A leucine on one of the target's strands stood out at this site, touched by three aromatic side chains of the starting binder. The target was a YopX protein domain-containing protein from Tenacibaculum soleae, and the binder was a helical minibinder of 73 residues. Every structure and outcome here came from prediction, and binding was never measured.

Target sequence: MENRKIKFRFWDIKLKVMCYRLPLLNDFNHPEIMPLQFTGFYDKIGKEIYEGDILSDYTQTDEGVLQSKMQVFFDEKKGGWRLDNSFNQDKTSSVSLWLELNDYQYKIMGNVYLDSIVK

Starting binder: MRRLFFFLPRVSRKYRFSPPVVEVLEEVIESPSRESDSLERLFRKEAKRRGLSEKDKKIAKFFFNQLLAMILQ

In silico complex, binder last:
């Protein structure tokens, strides 16, 4: 029997690096370490989708290419993984991650932590 | 609401939406709900009911996401 994979990556706030390692006891209580959970879902090329990832999809039209970008987050009130397309603090506009992945083929384009450095 | 009033006619003309895409997005704009899950369910129900092509589903979804953000900001 296969068990659900419970995995994290860790954003080091001070060093501004993303760490893919086994967790340490202090990682979940350290003020400068952000645990980011594996969602259990995969993008269209089989990459693991983590909390904070930015997903994108492209659609061709007569007027050019339309690109959707959404941020992966966990909504505690709704009890699930969602895609935020508002990009505001309150994440007021979001959709279900698993429903979106059933209907559309998203690819990981980055994450909100590394993209904030580039900006 | 003034921004929503002009949004659909403008984008429909620019991107030459097929009638089913317009109809699905109109249902979202005219919905009494201002709650994300309800609007998502409405969109999915109407897209399925109207039988959108795979291309039209993606186009409608892109503009649904923009509408959702405008409605719920």
């Amino acid at each position: 029997m296969e068990n659900r994979k419970i995995k994290f990556r860790f954003w080091d706030i001070k060093l501004k690096v993303m760490c893919y390692r086994l967790p340490l006891l202090n990682d979940f209580n350290h003020p400068e370490i952000m645990p980011l959970q594996f969602t259990g879902f995969y993008d269209k090329i089989g990459k693991e989708i983590y909390e904070g990832d930015i997903l994108s999809d492209y659609t061709q039209t007569d007027e050019g290419v339309l690109q959707s970008k959404m941020q992966v987050f966990f909504d505690e009130k709704k009890g699930g993984w969602r895609l935020d397309n508002s990009f505001n603090q309150d994440k007021t506009s979001s959709v279900s991650l698993w429903l979106e992945l059933n209907d559309y083929q998203y690819k990981i384009m980055g994450n909100v932590y590394l993209d904030s450095i580039v900006k | 609401m003034r921004r929503l009033f002009f949004f659909l006619p403008r984008v429909s003309r620019k991107y030459r939406f097929s009638p089913p895409v317009v109809e699905v997005l109109e249902e979202v704009i005219e919905s009494p709900s201002r709650e994300s899950d309800s609007l998502e369910r409405l969109f999915r129900k109407e897209a399925k009911r109207r039988g959108l092509s795979e291309k039209d589903k993606k186009i409608a979804k892109f503009f649904f996401n923009q509408l959702l953000a405008m409605i719920l900001q």

Each variant was built on the running best and compared with it. Substitutions were always in the binder, and the residues they touched belonged to the target.

## Variant 1

R16K+A69K changed the loop residue Arg16, which formed a salt bridge with target Asp62, and Ala69 in helix 4, whose backbone hydrogen-bonded to Ser93. The variant ranked higher and became the running best. Lys16 found no lasting partner, while Lys69 lay against Asn85 and Ser86. Its longer reach may have helped, though neither substitution was tested alone.

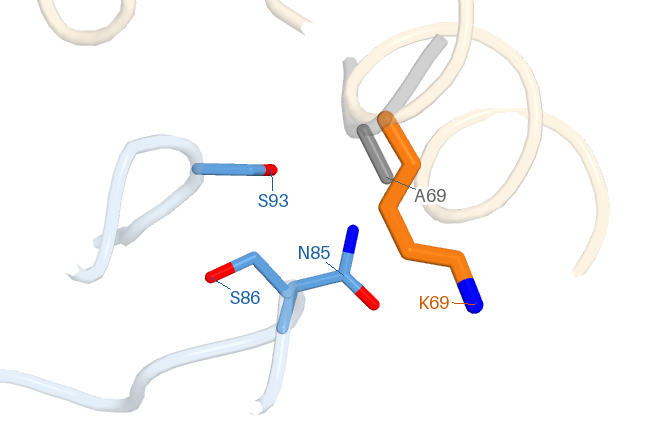
A69K near target Asn85, Ser86 and Ser93, with the old side chain gray, the new one orange and target residues blue. These views use one predicted model apiece and draw its polar contacts as dashes; the discussion ignores those that don't recur across predictions.

## Variant 2

K14N+K61N replaced Lys14 in helix 1, which grazed target Glu63, and Lys61 in helix 4, which paired with Glu100 and rested on Tyr104. This design was inferior by the score. Asn14 had no stable contact, and Asn61 kept both partners but offered Glu100 only a hydrogen bond. Losing positive charge beside an acidic surface was a plausible cause.

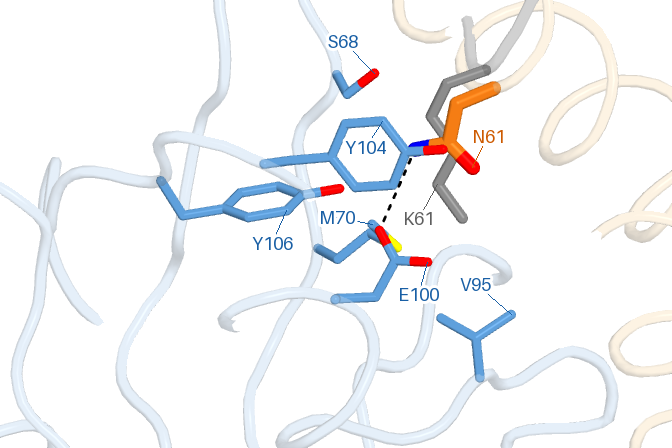
K61N with target Glu100, Tyr104 and Tyr106.

## Variant 3

In R44L+K55R, the outgoing Arg44 of helix 3 had contacted target Leu99 and formed salt bridges with Glu100 and Asp103. Lys55 of helix 4 had hydrogen-bonded to the Gln60 backbone. The variant ranked far lower, with no reliable binding pose. Leucine cannot pair with carboxylates, making R44L the likelier, though unproven, cause.

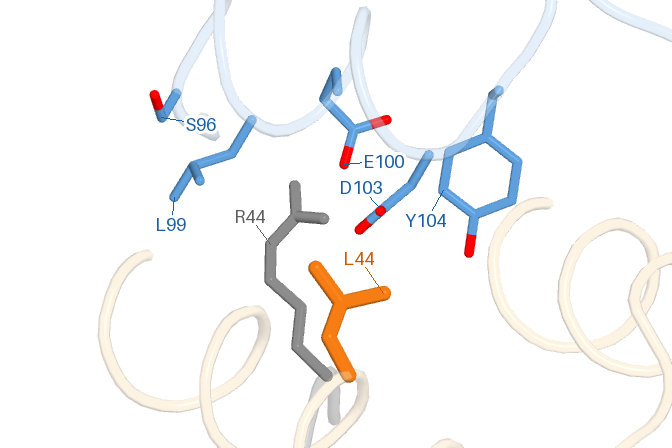
R44L overlaid on the earlier pose, with target Leu99, Glu100 and Asp103.

## Variant 4

K61L+L68Y altered two residues in helix 4: Lys61, the partner of target Glu100 and Tyr104, and Leu68, which touched Ser93. By the score it was far inferior, and the binder could not be placed with confidence. The missing charge, the bulkier tyrosine or both may have been responsible.

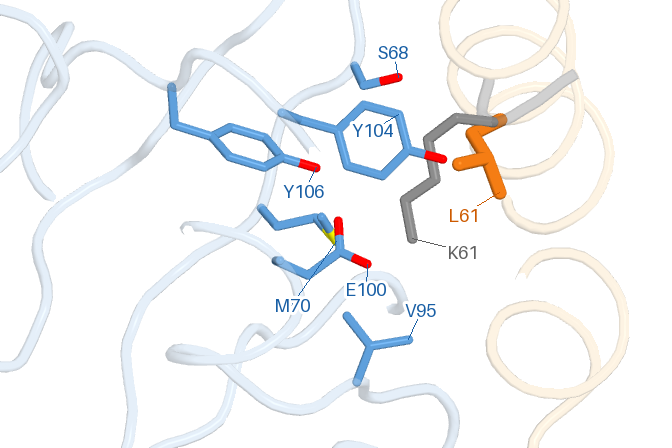
K61L overlaid on the earlier pose, with target Glu100, Tyr104 and Tyr106.

## Variant 5

Y15W+E40Q replaced Tyr15 in helix 1, which lay on target Glu63 and Leu66, and Glu40 in helix 3. Glu40 contacted Val95 and Ser96 and paired with Arg82, but also sat near the like-charged Glu100. The variant was superior by the score and was carried forward.

Trp15 added a contact with Gly64. Gln40 gave up the Arg82 salt bridge, but touched Leu99 and hydrogen-bonded to Glu100. The neutral amide probably relieved repulsion, although binder Arg44 also lost its bridge to Glu100.

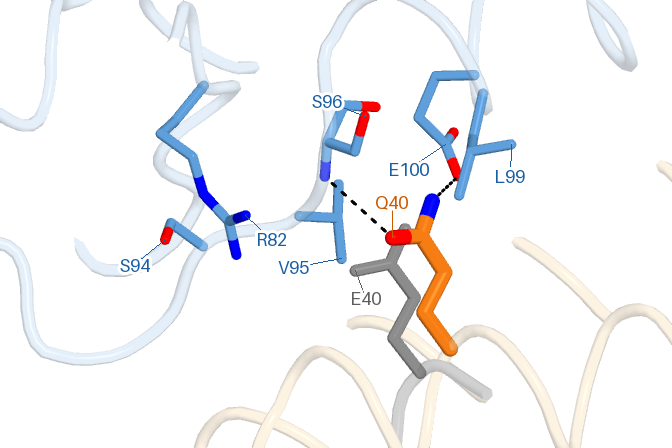
E40Q with target Arg82, Val95, Ser96, Leu99 and Glu100.

## Variant 6

K58G+F62Y changed two residues in helix 4. Lys58 paired with target Asp57 and touched Thr59, while Phe62 covered Leu66, Gln67 and Ser68. The ranking hardly moved, so the running best stayed. Gly58 only brushed Thr59, and Tyr62 kept Leu66 and Gln67. A new hydrogen bond from binder Lys61 to Tyr106 may have offset the losses.

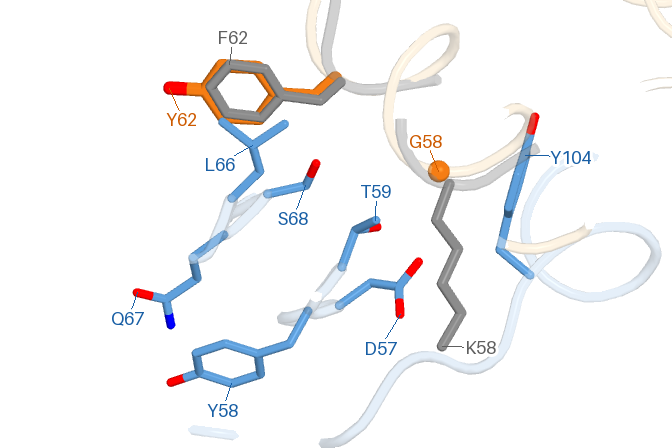
F62Y+K58G with target Asp57, Thr59, Leu66, Gln67 and Ser68.

## Variant 7

W15Y+N65L+L72H restored tyrosine where Trp15 had touched target Glu63, Gly64 and Leu66. In helix 4, Asn65 had made a backbone hydrogen bond to Asn85, and Leu72 had skimmed Thr92 and Ser93. This combination ranked higher and became the running best.

Tyr15 lost the Gly64 contact. Leu65 kept the backbone bond and nestled against Met70, Asn85 and Val95, while His72 hydrogen-bonded to the Thr92 backbone. Covering nonpolar methionine and valine with leucine probably helped, but the contributions were not separated.

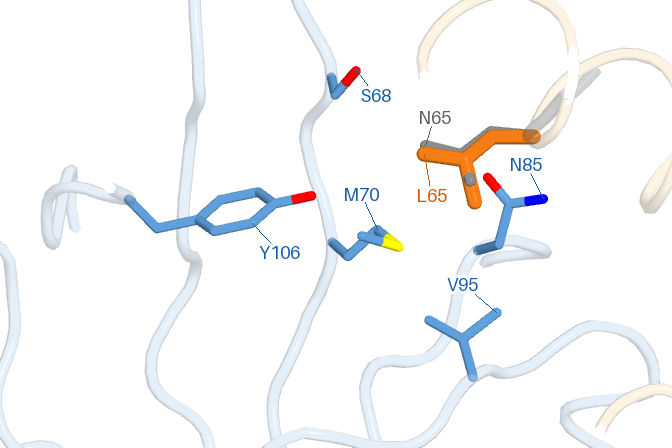
N65L with target Met70, Asn85 and Val95.

## Variant 8

E35R+D37S removed two acids: Glu35 in a loop, paired with target Lys78, and Asp37 in helix 3, paired with Lys78 and Arg82. The result ranked far lower. Arg35 had no steady partner, and Ser37 only hydrogen-bonded to Arg82. This basic patch apparently needed negative charge opposite it.

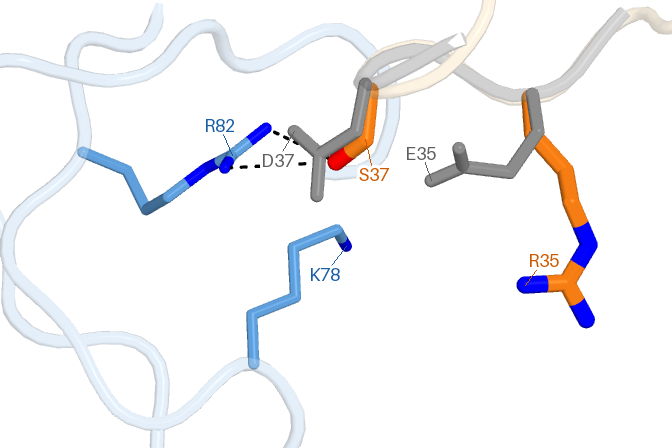
D37S+E35R with target Lys78 and Arg82.

## Variant 9

K14R+F62Y exchanged Lys14, at the fringe of target Glu63, and Phe62, on Leu66 and Gln67. It ranked level with the running best and was not kept. Both conservative replacements reproduced the old contacts.

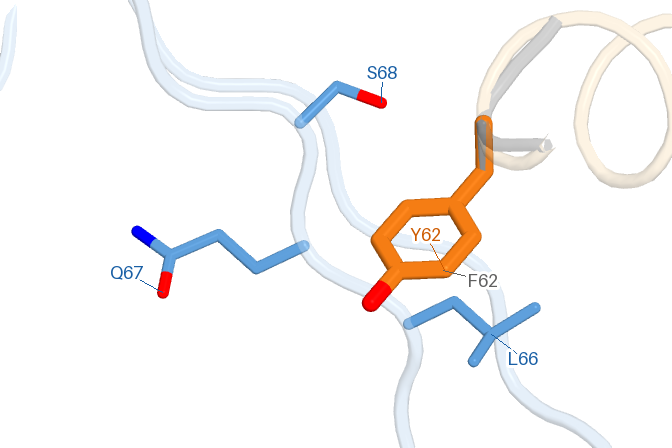
F62Y with target Leu66, Gln67 and Ser68.

## Variant 10

Y15W+F62Y enlarged the rings lying on target Glu63 and Leu66 (Tyr15) and on Leu66 and Gln67 (Phe62). The score was essentially unchanged. Trp15 reached Gly64 again and Tyr62 kept the same partners. The extra bulk seemed to add little, hinting that E40Q had driven the gain in variant 5.

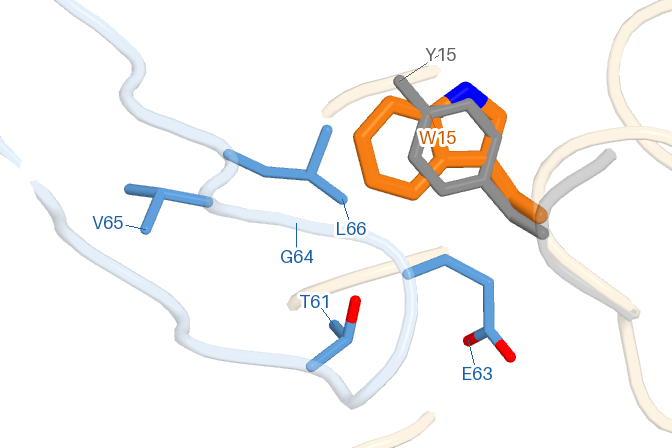
Y15W with target Glu63, Gly64 and Leu66.

## Variant 11

P19R+E35D replaced Pro19 in helix 2, which had no regular target contact, and shortened Glu35, the partner of target Lys78. The variant ranked about the same. Arg19 found no partner, and Asp35 scarcely reached Lys78. That salt bridge therefore seemed dispensable while both acids remained.

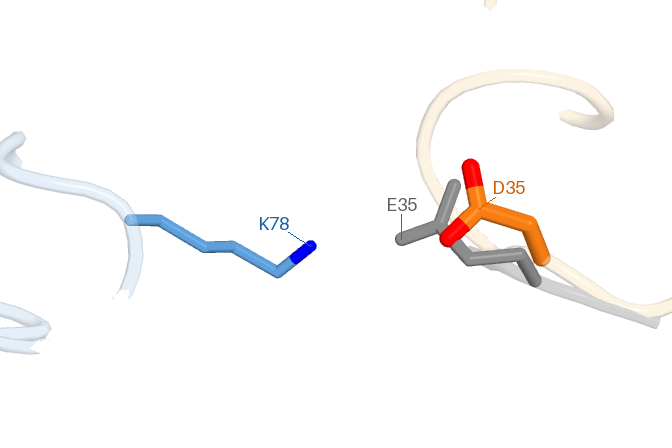
E35D with target Lys78.

## Variant 12

R41S+R44Y+K61G replaced three basic residues. Arg41 and Arg44 in helix 3 lay on target Leu99, and Arg44 also paired with Asp103. Lys61 by now paired with Asp57 and contacted Ser68, Tyr104 and Tyr106. The design was far inferior by the score and yielded no trustworthy pose. Lost charge and packing probably mattered, but no single substitution could be blamed.

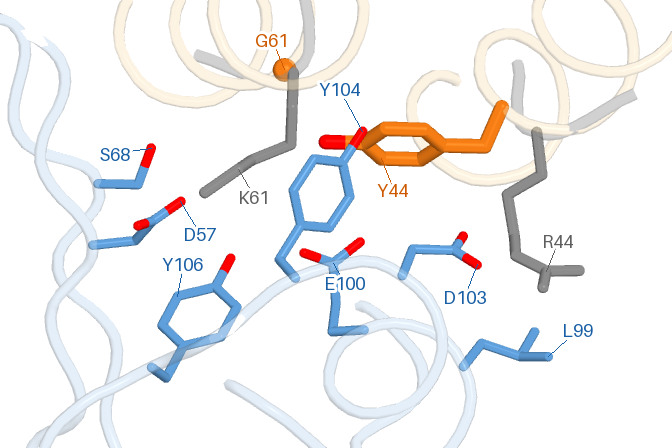
K61G+R44Y overlaid on the earlier pose, with target Asp57, Leu99, Asp103 and Tyr104.

## Variant 13

Y15W+K55Q+F62Y changed both rings flanking target Leu66, along with Lys55, which hydrogen-bonded to the Gln60 backbone. No clear change in rank followed. The rings kept their partners, Trp15 added Gly64, and Gln55 preserved the hydrogen bond, which evidently needed no charge.

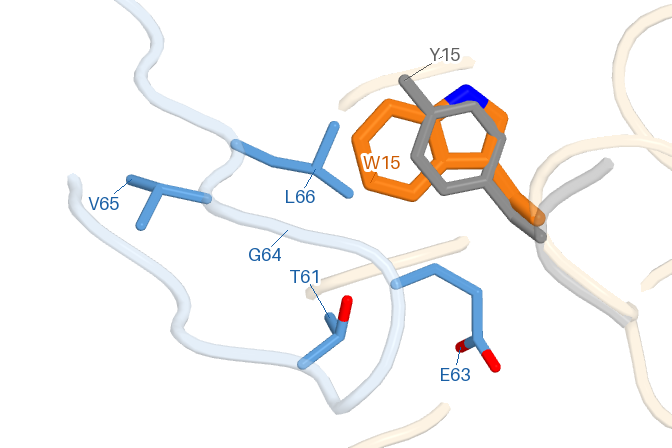
Y15W with target Thr61, Glu63, Gly64 and Leu66.

## Variant 14

F6A+Y15W trimmed Phe6, a helix 1 residue outside the interface, and enlarged Tyr15, on target Glu63 and Leu66. This variant was comparable by the score. Ala6 stayed out of contact, and the reach of Trp15 to Gly64 again brought no evident benefit.

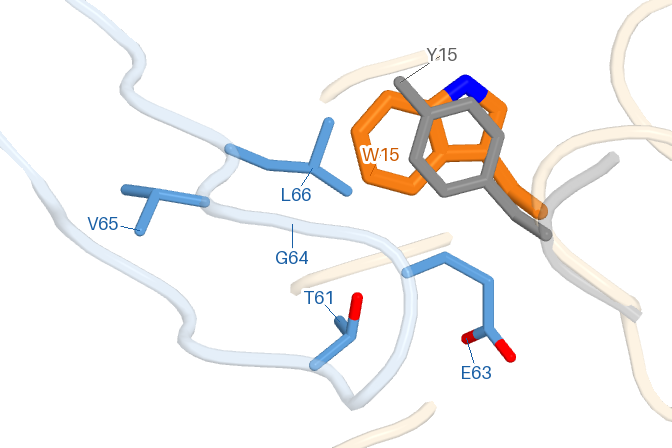
Y15W beside target Glu63, Gly64 and Leu66.

## Variant 15

Y15W+F17M combined the same exchange over target Glu63 and Leu66 with one at Phe17, a loop residue with no stable target contact. The ranking held steady. Trp15 added Gly64 and Met17 found no partner, while small gains and losses elsewhere may have cancelled.

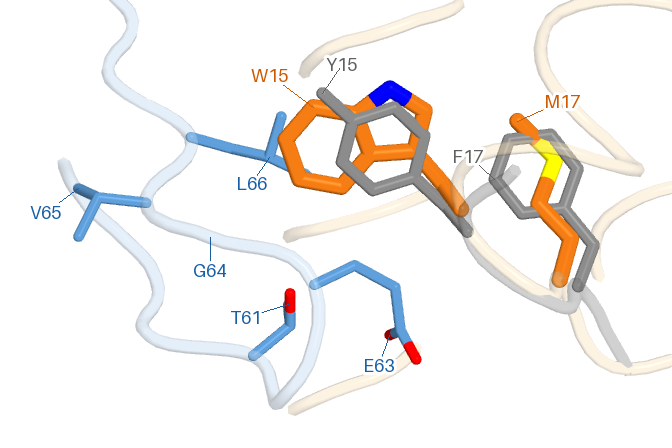
Y15W+F17M with target Glu63, Gly64 and Leu66.

## Variant 16

K55Q+F62Y revisited Lys55, bonded to the target Gln60 backbone, and Phe62, on Leu66 and Gln67. It was neither superior nor inferior by the score. Both replacements kept those contacts, and the tyrosine hydroxyl gained no hydrogen bond.

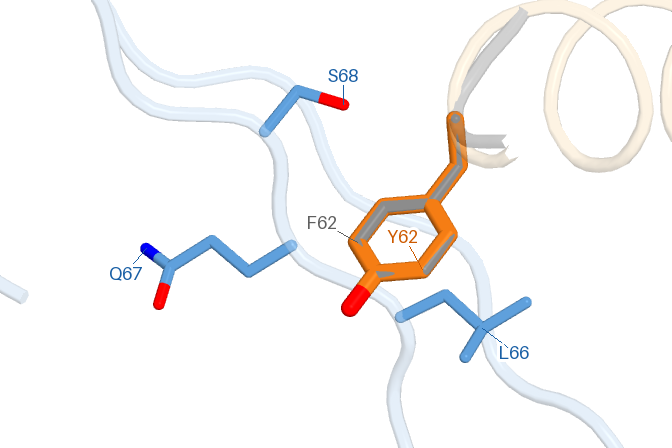
F62Y beside target Leu66, Gln67 and Ser68.

## Variant 17

K61R+F62D changed Lys61, set among target Asp57, Ser68, Tyr104 and Tyr106, and Phe62, on Leu66 and Gln67. The pair ranked about equal to the running best and was not adopted. Arg61 kept all four partners, including the Asp57 salt bridge. Asp62 still touched Leu66 and hydrogen-bonded to Thr59 and Ser68, perhaps compensating for the missing ring.

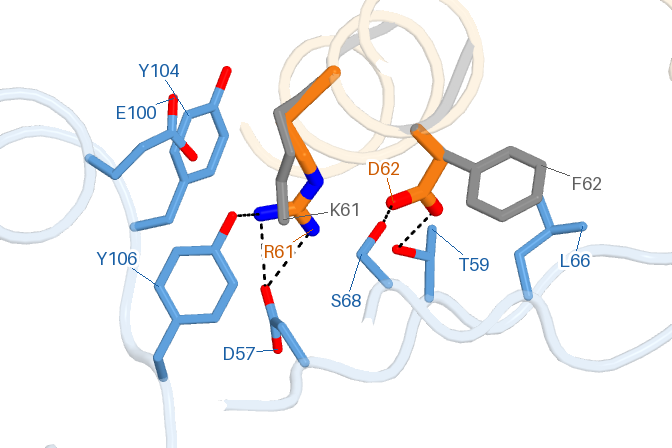
K61R+F62D with target Asp57, Thr59, Leu66, Ser68, Tyr104 and Tyr106.

## What the target wants

Variant 7 was the overall best, differing from the start by R16K+E40Q+N65L+A69K+L72H. It ranked far higher than the start, with a confidently predicted interface.

Final binder: MRRLFFFLPRVSRKYKFSPPVVEVLEEVIESPSRESDSLQRLFRKEAKRRGLSEKDKKIAKFFFLQLLKMIHQ

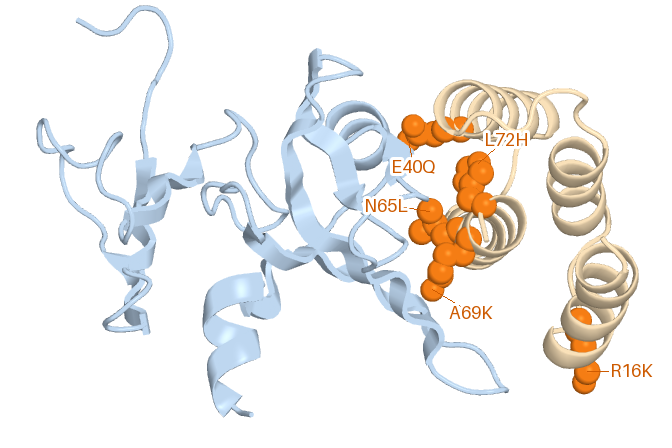
The final complex, with the target pale blue, the binder pale orange and side chains that differ from the start as orange spheres.

Helices 3 and 4 of the binder carried most of the interface, and the predictions favored matching charges there. They preferred a long basic side chain at binder position 61, among target Asp57, Tyr104 and Tyr106, and arginine at 44, by Leu99 and Asp103. Acids at 35 and 37 suited the target's Lys78 and Arg82, whereas neutral glutamine at 40 suited the approach to Glu100.

The favored design also placed leucine at 65 against target Met70 and Val95, lysine at 69 against Asn85, and histidine at 72 by Thr92, although each arrived with other substitutions. Around target Leu66, either tyrosine or tryptophan served at binder position 15, and position 62 accepted even aspartate alongside Arg61.

The predictions argued against removing both acids together or stripping the positive charge from 44 or 61. Every variant that did so ranked lower, though always with more than one substitution present.